# Mutating a minibinder against phosphoribosylpyrophosphate synthetase

The target is phosphoribosylpyrophosphate synthetase from Bacteroidota.

Target sequence: MNNYDTLSEAINDLQANGYTYDFNLKPKCLECASLKLELNPEDFEVDETFRFEGMSSTDDNSILYAISSKNGIKGLLVDAYGVYAENISEAMRKKLR

Starting binder: SIMAELRRMEASKIRQLQRLIKDYNSEAAKGGGNPKSLSLIQILINIVQPKIKAVREEIAANQ

The predicted pose of the binder on its target:
Amino acid sequence: MNNYDTLSEAINDLQANGYTYDFNLKPKCLECASLKLELNPEDFEVDETFRFEGMSSTDDNSILYAISSKNGIKGLLVDAYGVYAENISEAMRKKLR
Amino acid sequence: SIMAELRRMEASKIRQLQRLIKDYNSEAAKGGGNPKSLSLIQILINIVQPKIKAVREEIAANQ
């Protein structure tokens, strides 16, 4: 269940709970620039997903993913979910659903 | 209608952007705010702004 009123509250709390890395979304993988690391779809799991501003439509949601890698890296990914999710691979799309 | 749908999409994304900017400003006001939170919110702002521009261009093309 979403227990946060705002995105900033969720980010702050998740970081305090160990999700301290930031991920960037790429077409076929996640990137952690600070570690110079790329995670393929099989290398990570989405632990929790949070949606904000979802009053009426899924394409106006801000989405926050809490993600863990197989080697123990925990971090956050943000996205503005919408019809243009088509620039990522099907494997990535399945993992982030 | 197509125009009514496009205007609803525009309004929805503008609301999303306004809420992101408000959240950014509120966080920044907390003694400078958490840099990681500000960076992630800025990434979302950078994603949403081009989507608004695209919808506005579609509206203009259909008037």

All structures and binding effects described here are computer predictions, not measurements.

1. What does Ile43→Asp do in the binder's second helix? Predicted affinity falls below that of the starting design. Ile43 rests against the target's Val78, and the mutant cannot be placed reliably. Aspartate probably gives up that nonpolar contact while bringing negative charge near the target's Asp22.

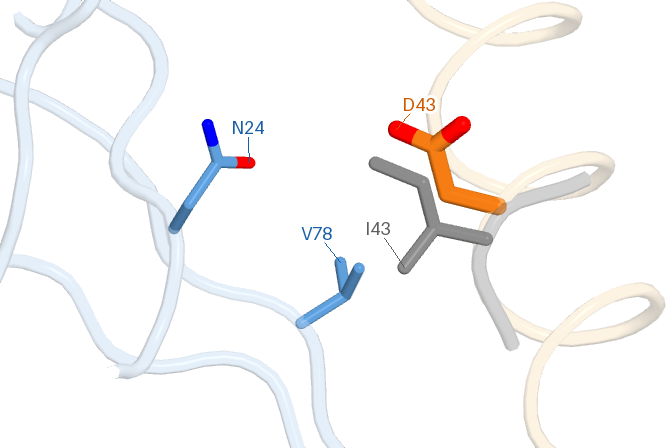
Ile43→Asp beside target Asn24 and Val78, with the old side chain gray, the new one orange and target residues blue. Dashes in these pictures mark polar contacts in a single prediction; some don't hold up in repeat predictions, and the text doesn't count them.

2. How does the starting design respond to Arg15→His/Lys36→Glu, one mutation in each helix? It comes out behind in the prediction. Arg15 only grazes target Glu53, whereas Lys36 lies against target Gln15 and hydrogen-bonds to the backbone of Thr20. Losing the lysine's contacts may matter more, but with two mutations and no dependable model of the complex, the cause stays open.

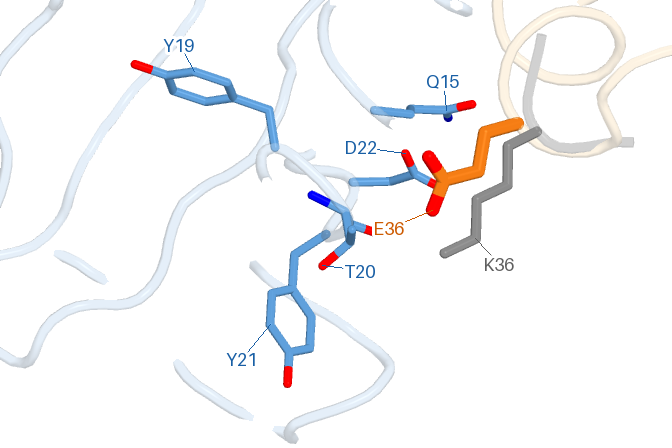
Lys36→Glu, overlaid on the earlier pose, near target Gln15, Thr20 and Asp22.

3. What about Ser37→Asn/Leu40→Phe, both in helix 2? The pair lowers predicted affinity. Ser37 touches target Ile11 and hydrogen-bonds to Asn12, while Leu40 sits among the target's Ile11, Leu76 and Val78. Both replacements are larger and may crowd this patch, though the mutant's placement is uncertain.

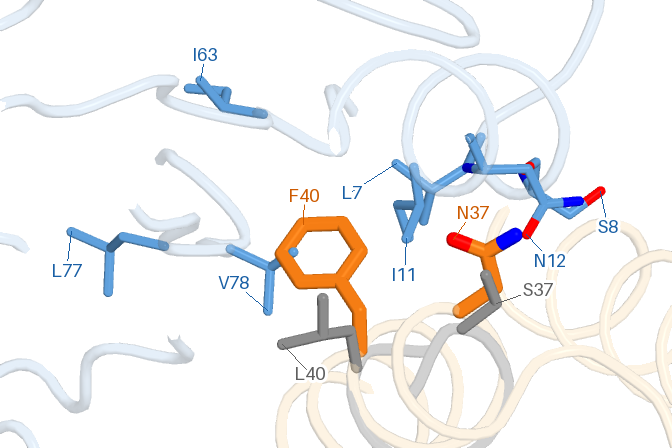
Ser37→Asn/Leu40→Phe, overlaid on the earlier pose, near target Ile11, Asn12 and Val78.

4. How does Gln16→Tyr fare in helix 1? This design comes out behind the start in the prediction. Gln16 leans on target Asp60 and hydrogen-bonds to Ser62 and the backbone of Asn61. No trustworthy arrangement emerges for tyrosine, whose long ring may be too bulky for this polar site.

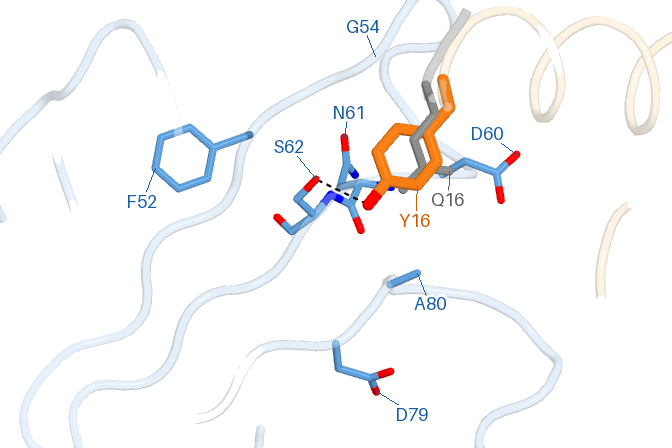
Gln16→Tyr with target Asp60, Asn61, Ser62 and Ala80.

5. Does Asn34→Gln, in the loop between the binder's helices, make a difference? Yes, predicted affinity falls. Asn34 hydrogen-bonds to the target's Asn12 and Gln15. Glutamine offers the same amide one carbon farther out, which plausibly spoils the geometry, although the modelled complex is too uncertain to show this.

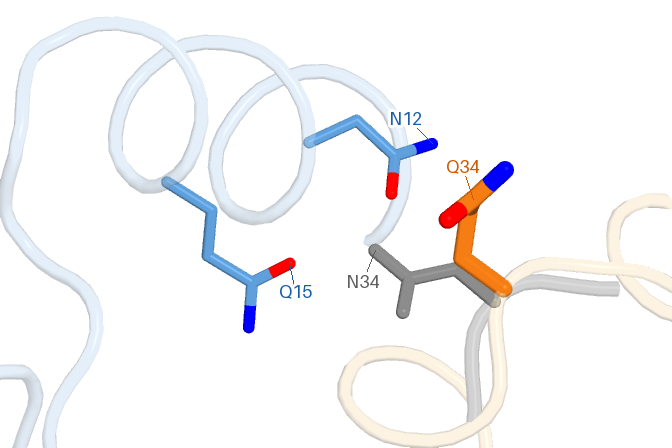
Asn34→Gln with target Asn12 and Gln15.

6. What follows from Leu20→Tyr/Glu27→Val in helix 1? The prediction puts this design behind. Leu20 brushes target Leu7, Glu53 and Ser62, while Glu27 contacts target Ser8 and hydrogen-bonds to Asn12. Valine's side chain cannot make that bond, and tyrosine may lack room. Neither effect is isolated, and no clear binding mode is found.

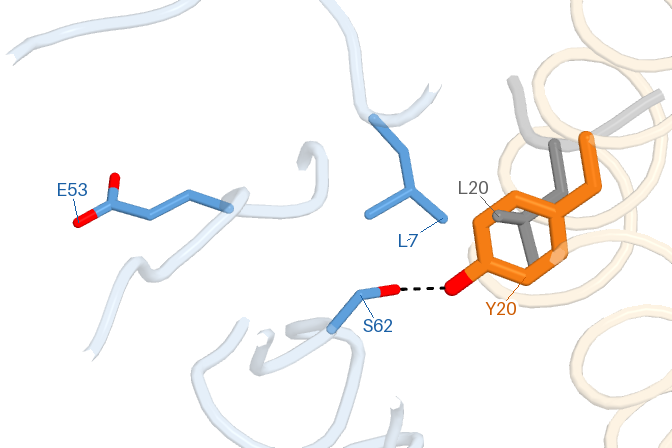
Leu20→Tyr with target Leu7, Glu53 and Ser62.

7. What happens when Arg19→Glu reverses a charge in helix 1? Predicted affinity falls, so the start remains the best design so far. Arg19 lies against target Glu53, in a loop that also carries Asp59 and Asp60. The mutant's position is unresolved, but repulsion from this acidic stretch is a reasonable explanation.

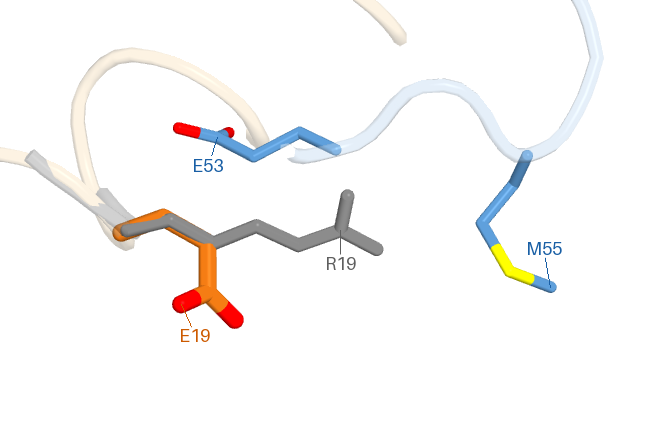
Arg19→Glu, overlaid on the earlier pose, near target Glu53 and Met55.

8. Where does Lys36→Phe, early in helix 2, leave the binder? It comes out far ahead in the prediction and becomes the best design so far. Lysine touches target Gln15 and bonds to the backbone of Thr20. Phenylalanine gives up the bond but spreads across target Ile11, Gln15, Thr20, Tyr21 and Leu76. Covering this partly hydrophobic surface probably outweighs the loss.

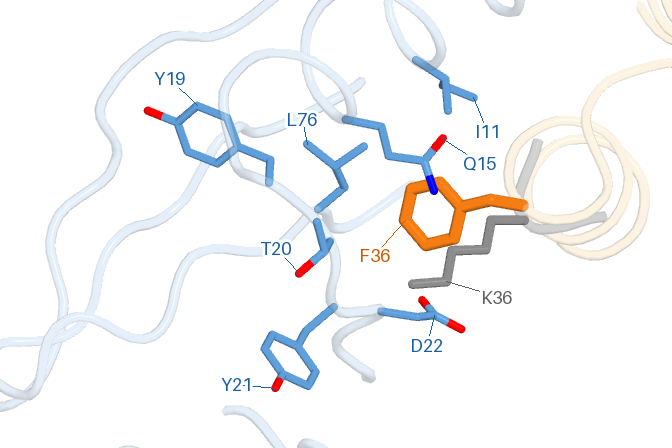
Lys36→Phe with target Ile11, Gln15, Thr20, Tyr21 and Leu76.

9. With Phe36 in place, what does Gln16→His/Ile47→Met do? Predicted affinity rises, and both mutations are carried forward. Like glutamine, His16 contacts target Asp60 and bonds to Ser62, but it also packs against Asn61 and Ala80, and the backbone hydrogen bond moves from Asn61 to Ser62. In helix 2, Ile47 scarcely reaches target Val78 and Ala80, whereas Met47 settles on Asp79 and Ala80. Binder Arg15 also gains a salt bridge to target Asp59. Either mutation, or both, could be responsible.

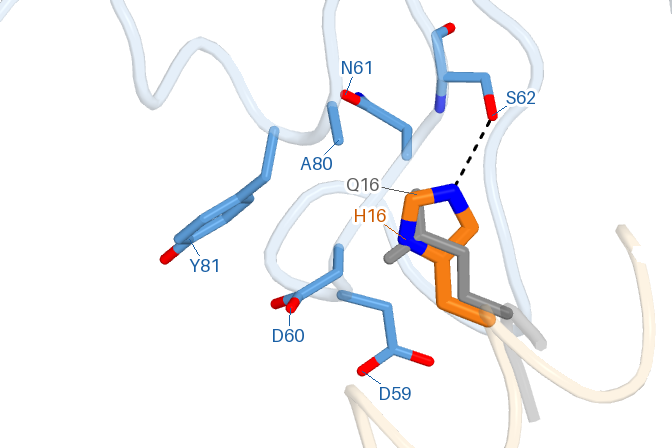
Gln16→His with target Asp60, Asn61, Ser62 and Ala80.

10. How does Arg19→Phe in helix 1 compare with the best design so far? Predicted affinity is about unchanged, and arginine stays. Arg19 now hydrogen-bonds to the backbone of target Asp60, while phenylalanine instead lies against Phe52, Glu53 and Gly54. Binder Asp23 gains contact with target Thr6, but losses elsewhere, including binder Arg15's salt bridge to target Asp59, may cancel the new packing.

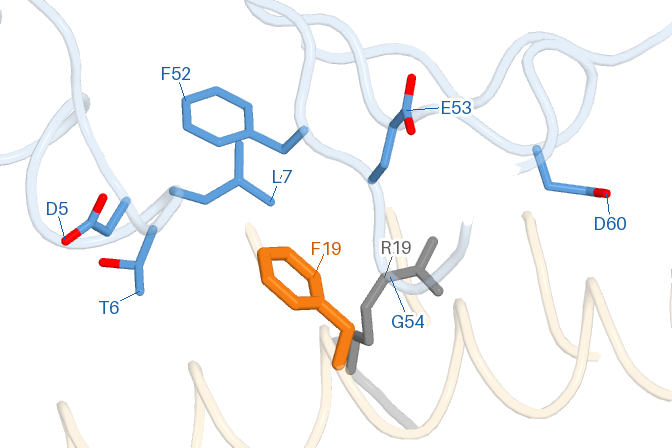
Arg19→Phe with target Phe52, Glu53, Gly54 and Asp60.

11. What is the effect of Lys13→Arg/Ser37→Glu, one in each helix? Predicted affinity falls sharply. Lys13 forms a salt bridge with target Asp60, and Ser37 fits against target Ile11 and Asn12. The mutant has no convincing docked position. Arginine preserves the charge, so a large, charged glutamate in serine's place is the likelier culprit, though it is not tested alone.

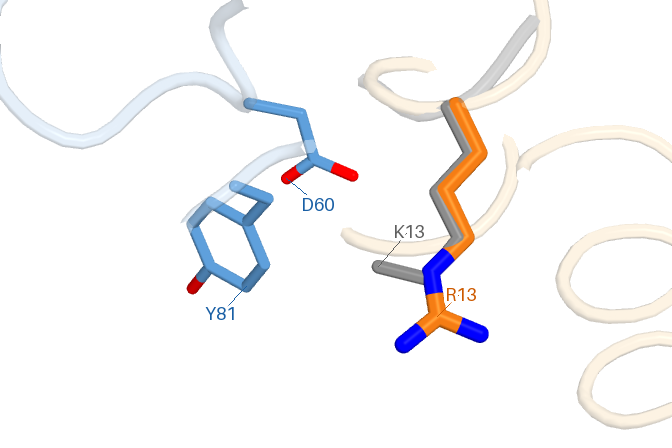
Lys13→Arg, overlaid on the earlier pose, near target Asp60 and Tyr81.

12. How does Ile43→Lys play out in helix 2? It comes out ahead in the prediction and joins the best design so far. Isoleucine contacts only target Val78. Lysine keeps that contact, forms a salt bridge with target Asp22, and hydrogen-bonds to Asn24 and the backbone of Phe23. Its carbon chain seems to stand in for isoleucine while its positive tip finds polar partners, which also fits the setback with short, negative aspartate.

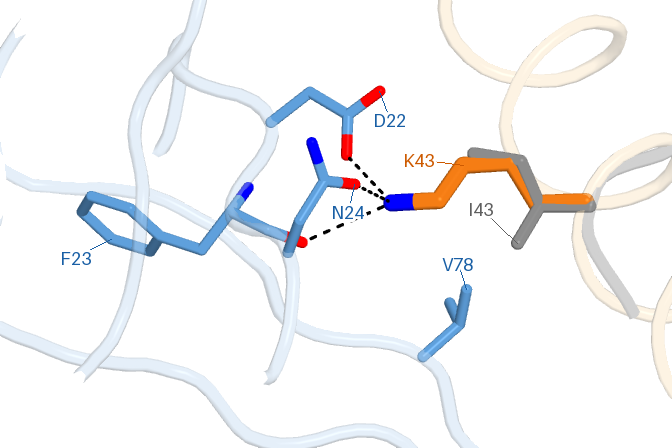
Ile43→Lys with target Asp22, Phe23, Asn24 and Val78.

13. Does Asp23→Leu in helix 1 shift the prediction? Hardly, as the two designs come out level, and aspartate is retained. Asp23 hydrogen-bonds to the backbone of target Leu7 and Ser8 and to the Ser8 side chain. Leucine instead rests on target Thr6, Leu7 and Ser8, while binder Glu27 and Ile41 lose their packing against Ser8. The new contacts apparently just make up for those lost.

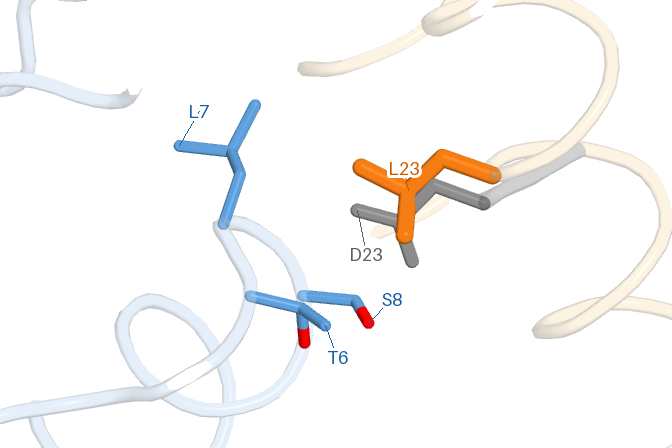
Asp23→Leu with target Thr6, Leu7 and Ser8.

14. And Arg19→Met, in the same helix? Predicted affinity holds about steady, so the mutation is not kept. Arginine touches target Gly54 and bonds to the backbone of Asp60. Methionine lies along target Glu53 and Gly54, and binder Arg15 picks up contact with target Met55. As with phenylalanine, this suggests that position 19 can do without a positive charge.

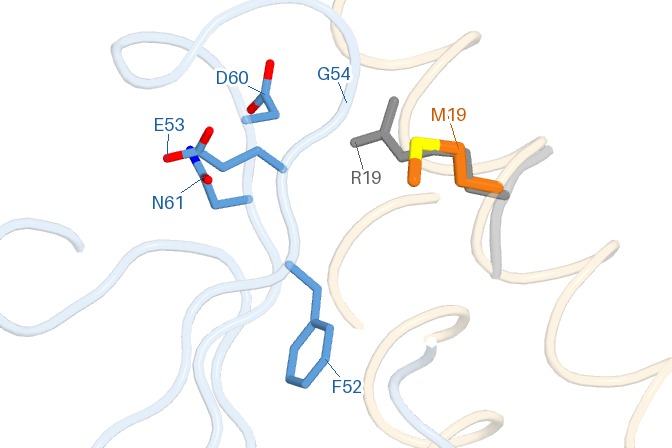
Arg19→Met with target Glu53, Gly54 and Asp60.

15. What does Phe36→Asn bring to helix 2? In the prediction, it comes out behind the best design so far. Phe36 at this stage covers target Ile11, Gln15, Thr20, Tyr21, Asp22 and Leu76, while asparagine only skims Gln15. The small polar side chain presumably leaves that surface uncovered.

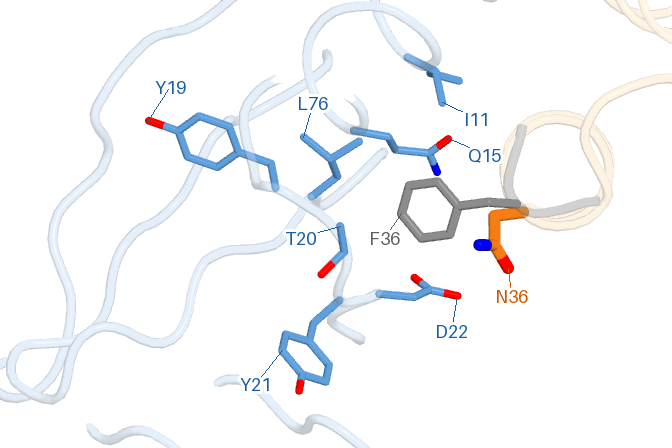
Phe36→Asn with target Ile11, Gln15, Tyr21 and Leu76.

16. How does the binder take Asp23→Gln in helix 1? Its predicted affinity falls. Glutamine loses aspartate's hydrogen bonds and makes only glancing contact with target Thr6, Leu7 and Ser8. Binder Ser12 and His16 also lose bonds to the target's backbone, and binder Arg15 loses its salt bridge. Unlike leucine, glutamine seems to offer too little packing in return, despite a new contact between binder Lys51 and target Val83.

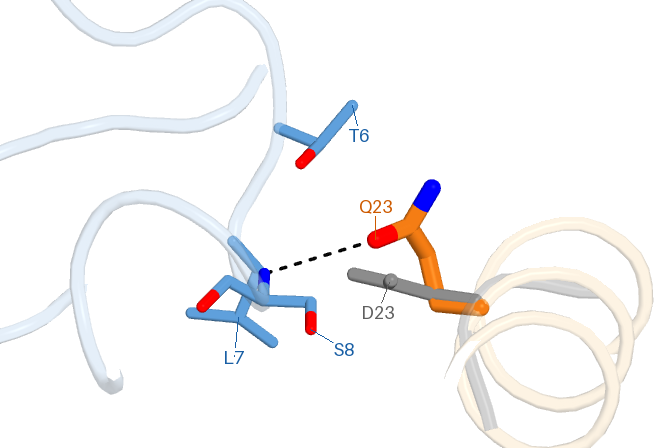
Asp23→Gln with target Thr6, Leu7 and Ser8.

17. What comes of Phe36→Ile in helix 2? The design lands far behind in the prediction. Of the ring's target contacts, isoleucine retains only Gln15. Binder His16, Glu27 and Ser37 also lose packing, although the latter two gain hydrogen bonds. Hydrophobicity alone appears insufficient without the ring's reach, but the contacts do not clearly explain why isoleucine costs more than asparagine.

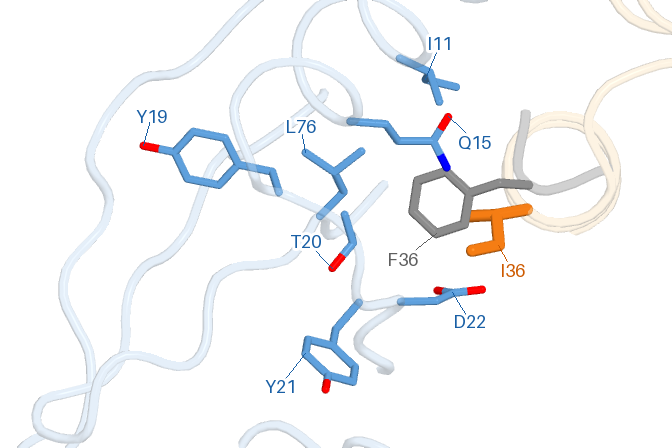
Phe36→Ile with target Ile11, Gln15, Tyr21 and Leu76.

The best design overall is design 12, which carries Gln16→His/Lys36→Phe/Ile43→Lys/Ile47→Met. It comes out far ahead of the start in the prediction, with a confidently modelled interface.

Final binder: SIMAELRRMEASKIRHLQRLIKDYNSEAAKGGGNPFSLSLIQKLINMVQPKIKAVREEIAANQ

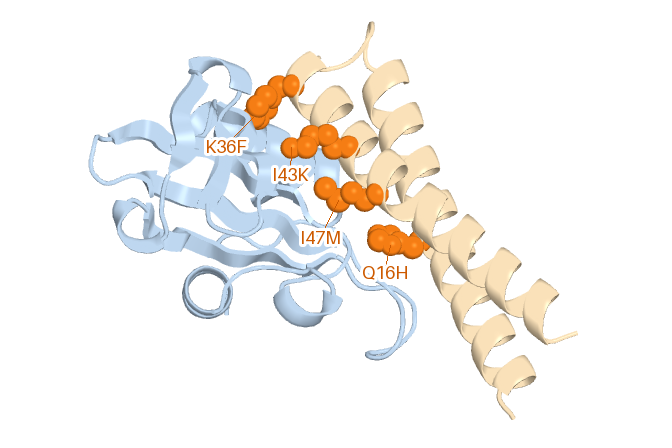
The final complex, with the target pale blue, the binder pale orange and side chains that differ from the start as orange spheres.

Against this target, the predictions most clearly favor phenylalanine at binder position 36, spanning the target surface around Ile11, Tyr21 and Leu76, and lysine at 43, reaching past target Val78 to Asp22. They also favor binder His16 and Met47 as a pair, near target Ser62 and Ala80. Binder Asn34 is best kept for its hydrogen bonds, and Ser37 and Leu40 probably for their size. In the model, binder Leu44 adds packing, while Lys13 and Arg15 pair with the target's acidic loop.

Binder position 19 accepts arginine, phenylalanine or methionine, and position 23 accepts either hydrogen-bonding aspartate or well-packed leucine. The predictions disfavor negative charge at 19 or 43, tyrosine at 16, glutamine at 23 or 34, and asparagine or isoleucine at 36. Larger side chains at 37 and 40 also look risky, though that evidence comes only from paired mutations.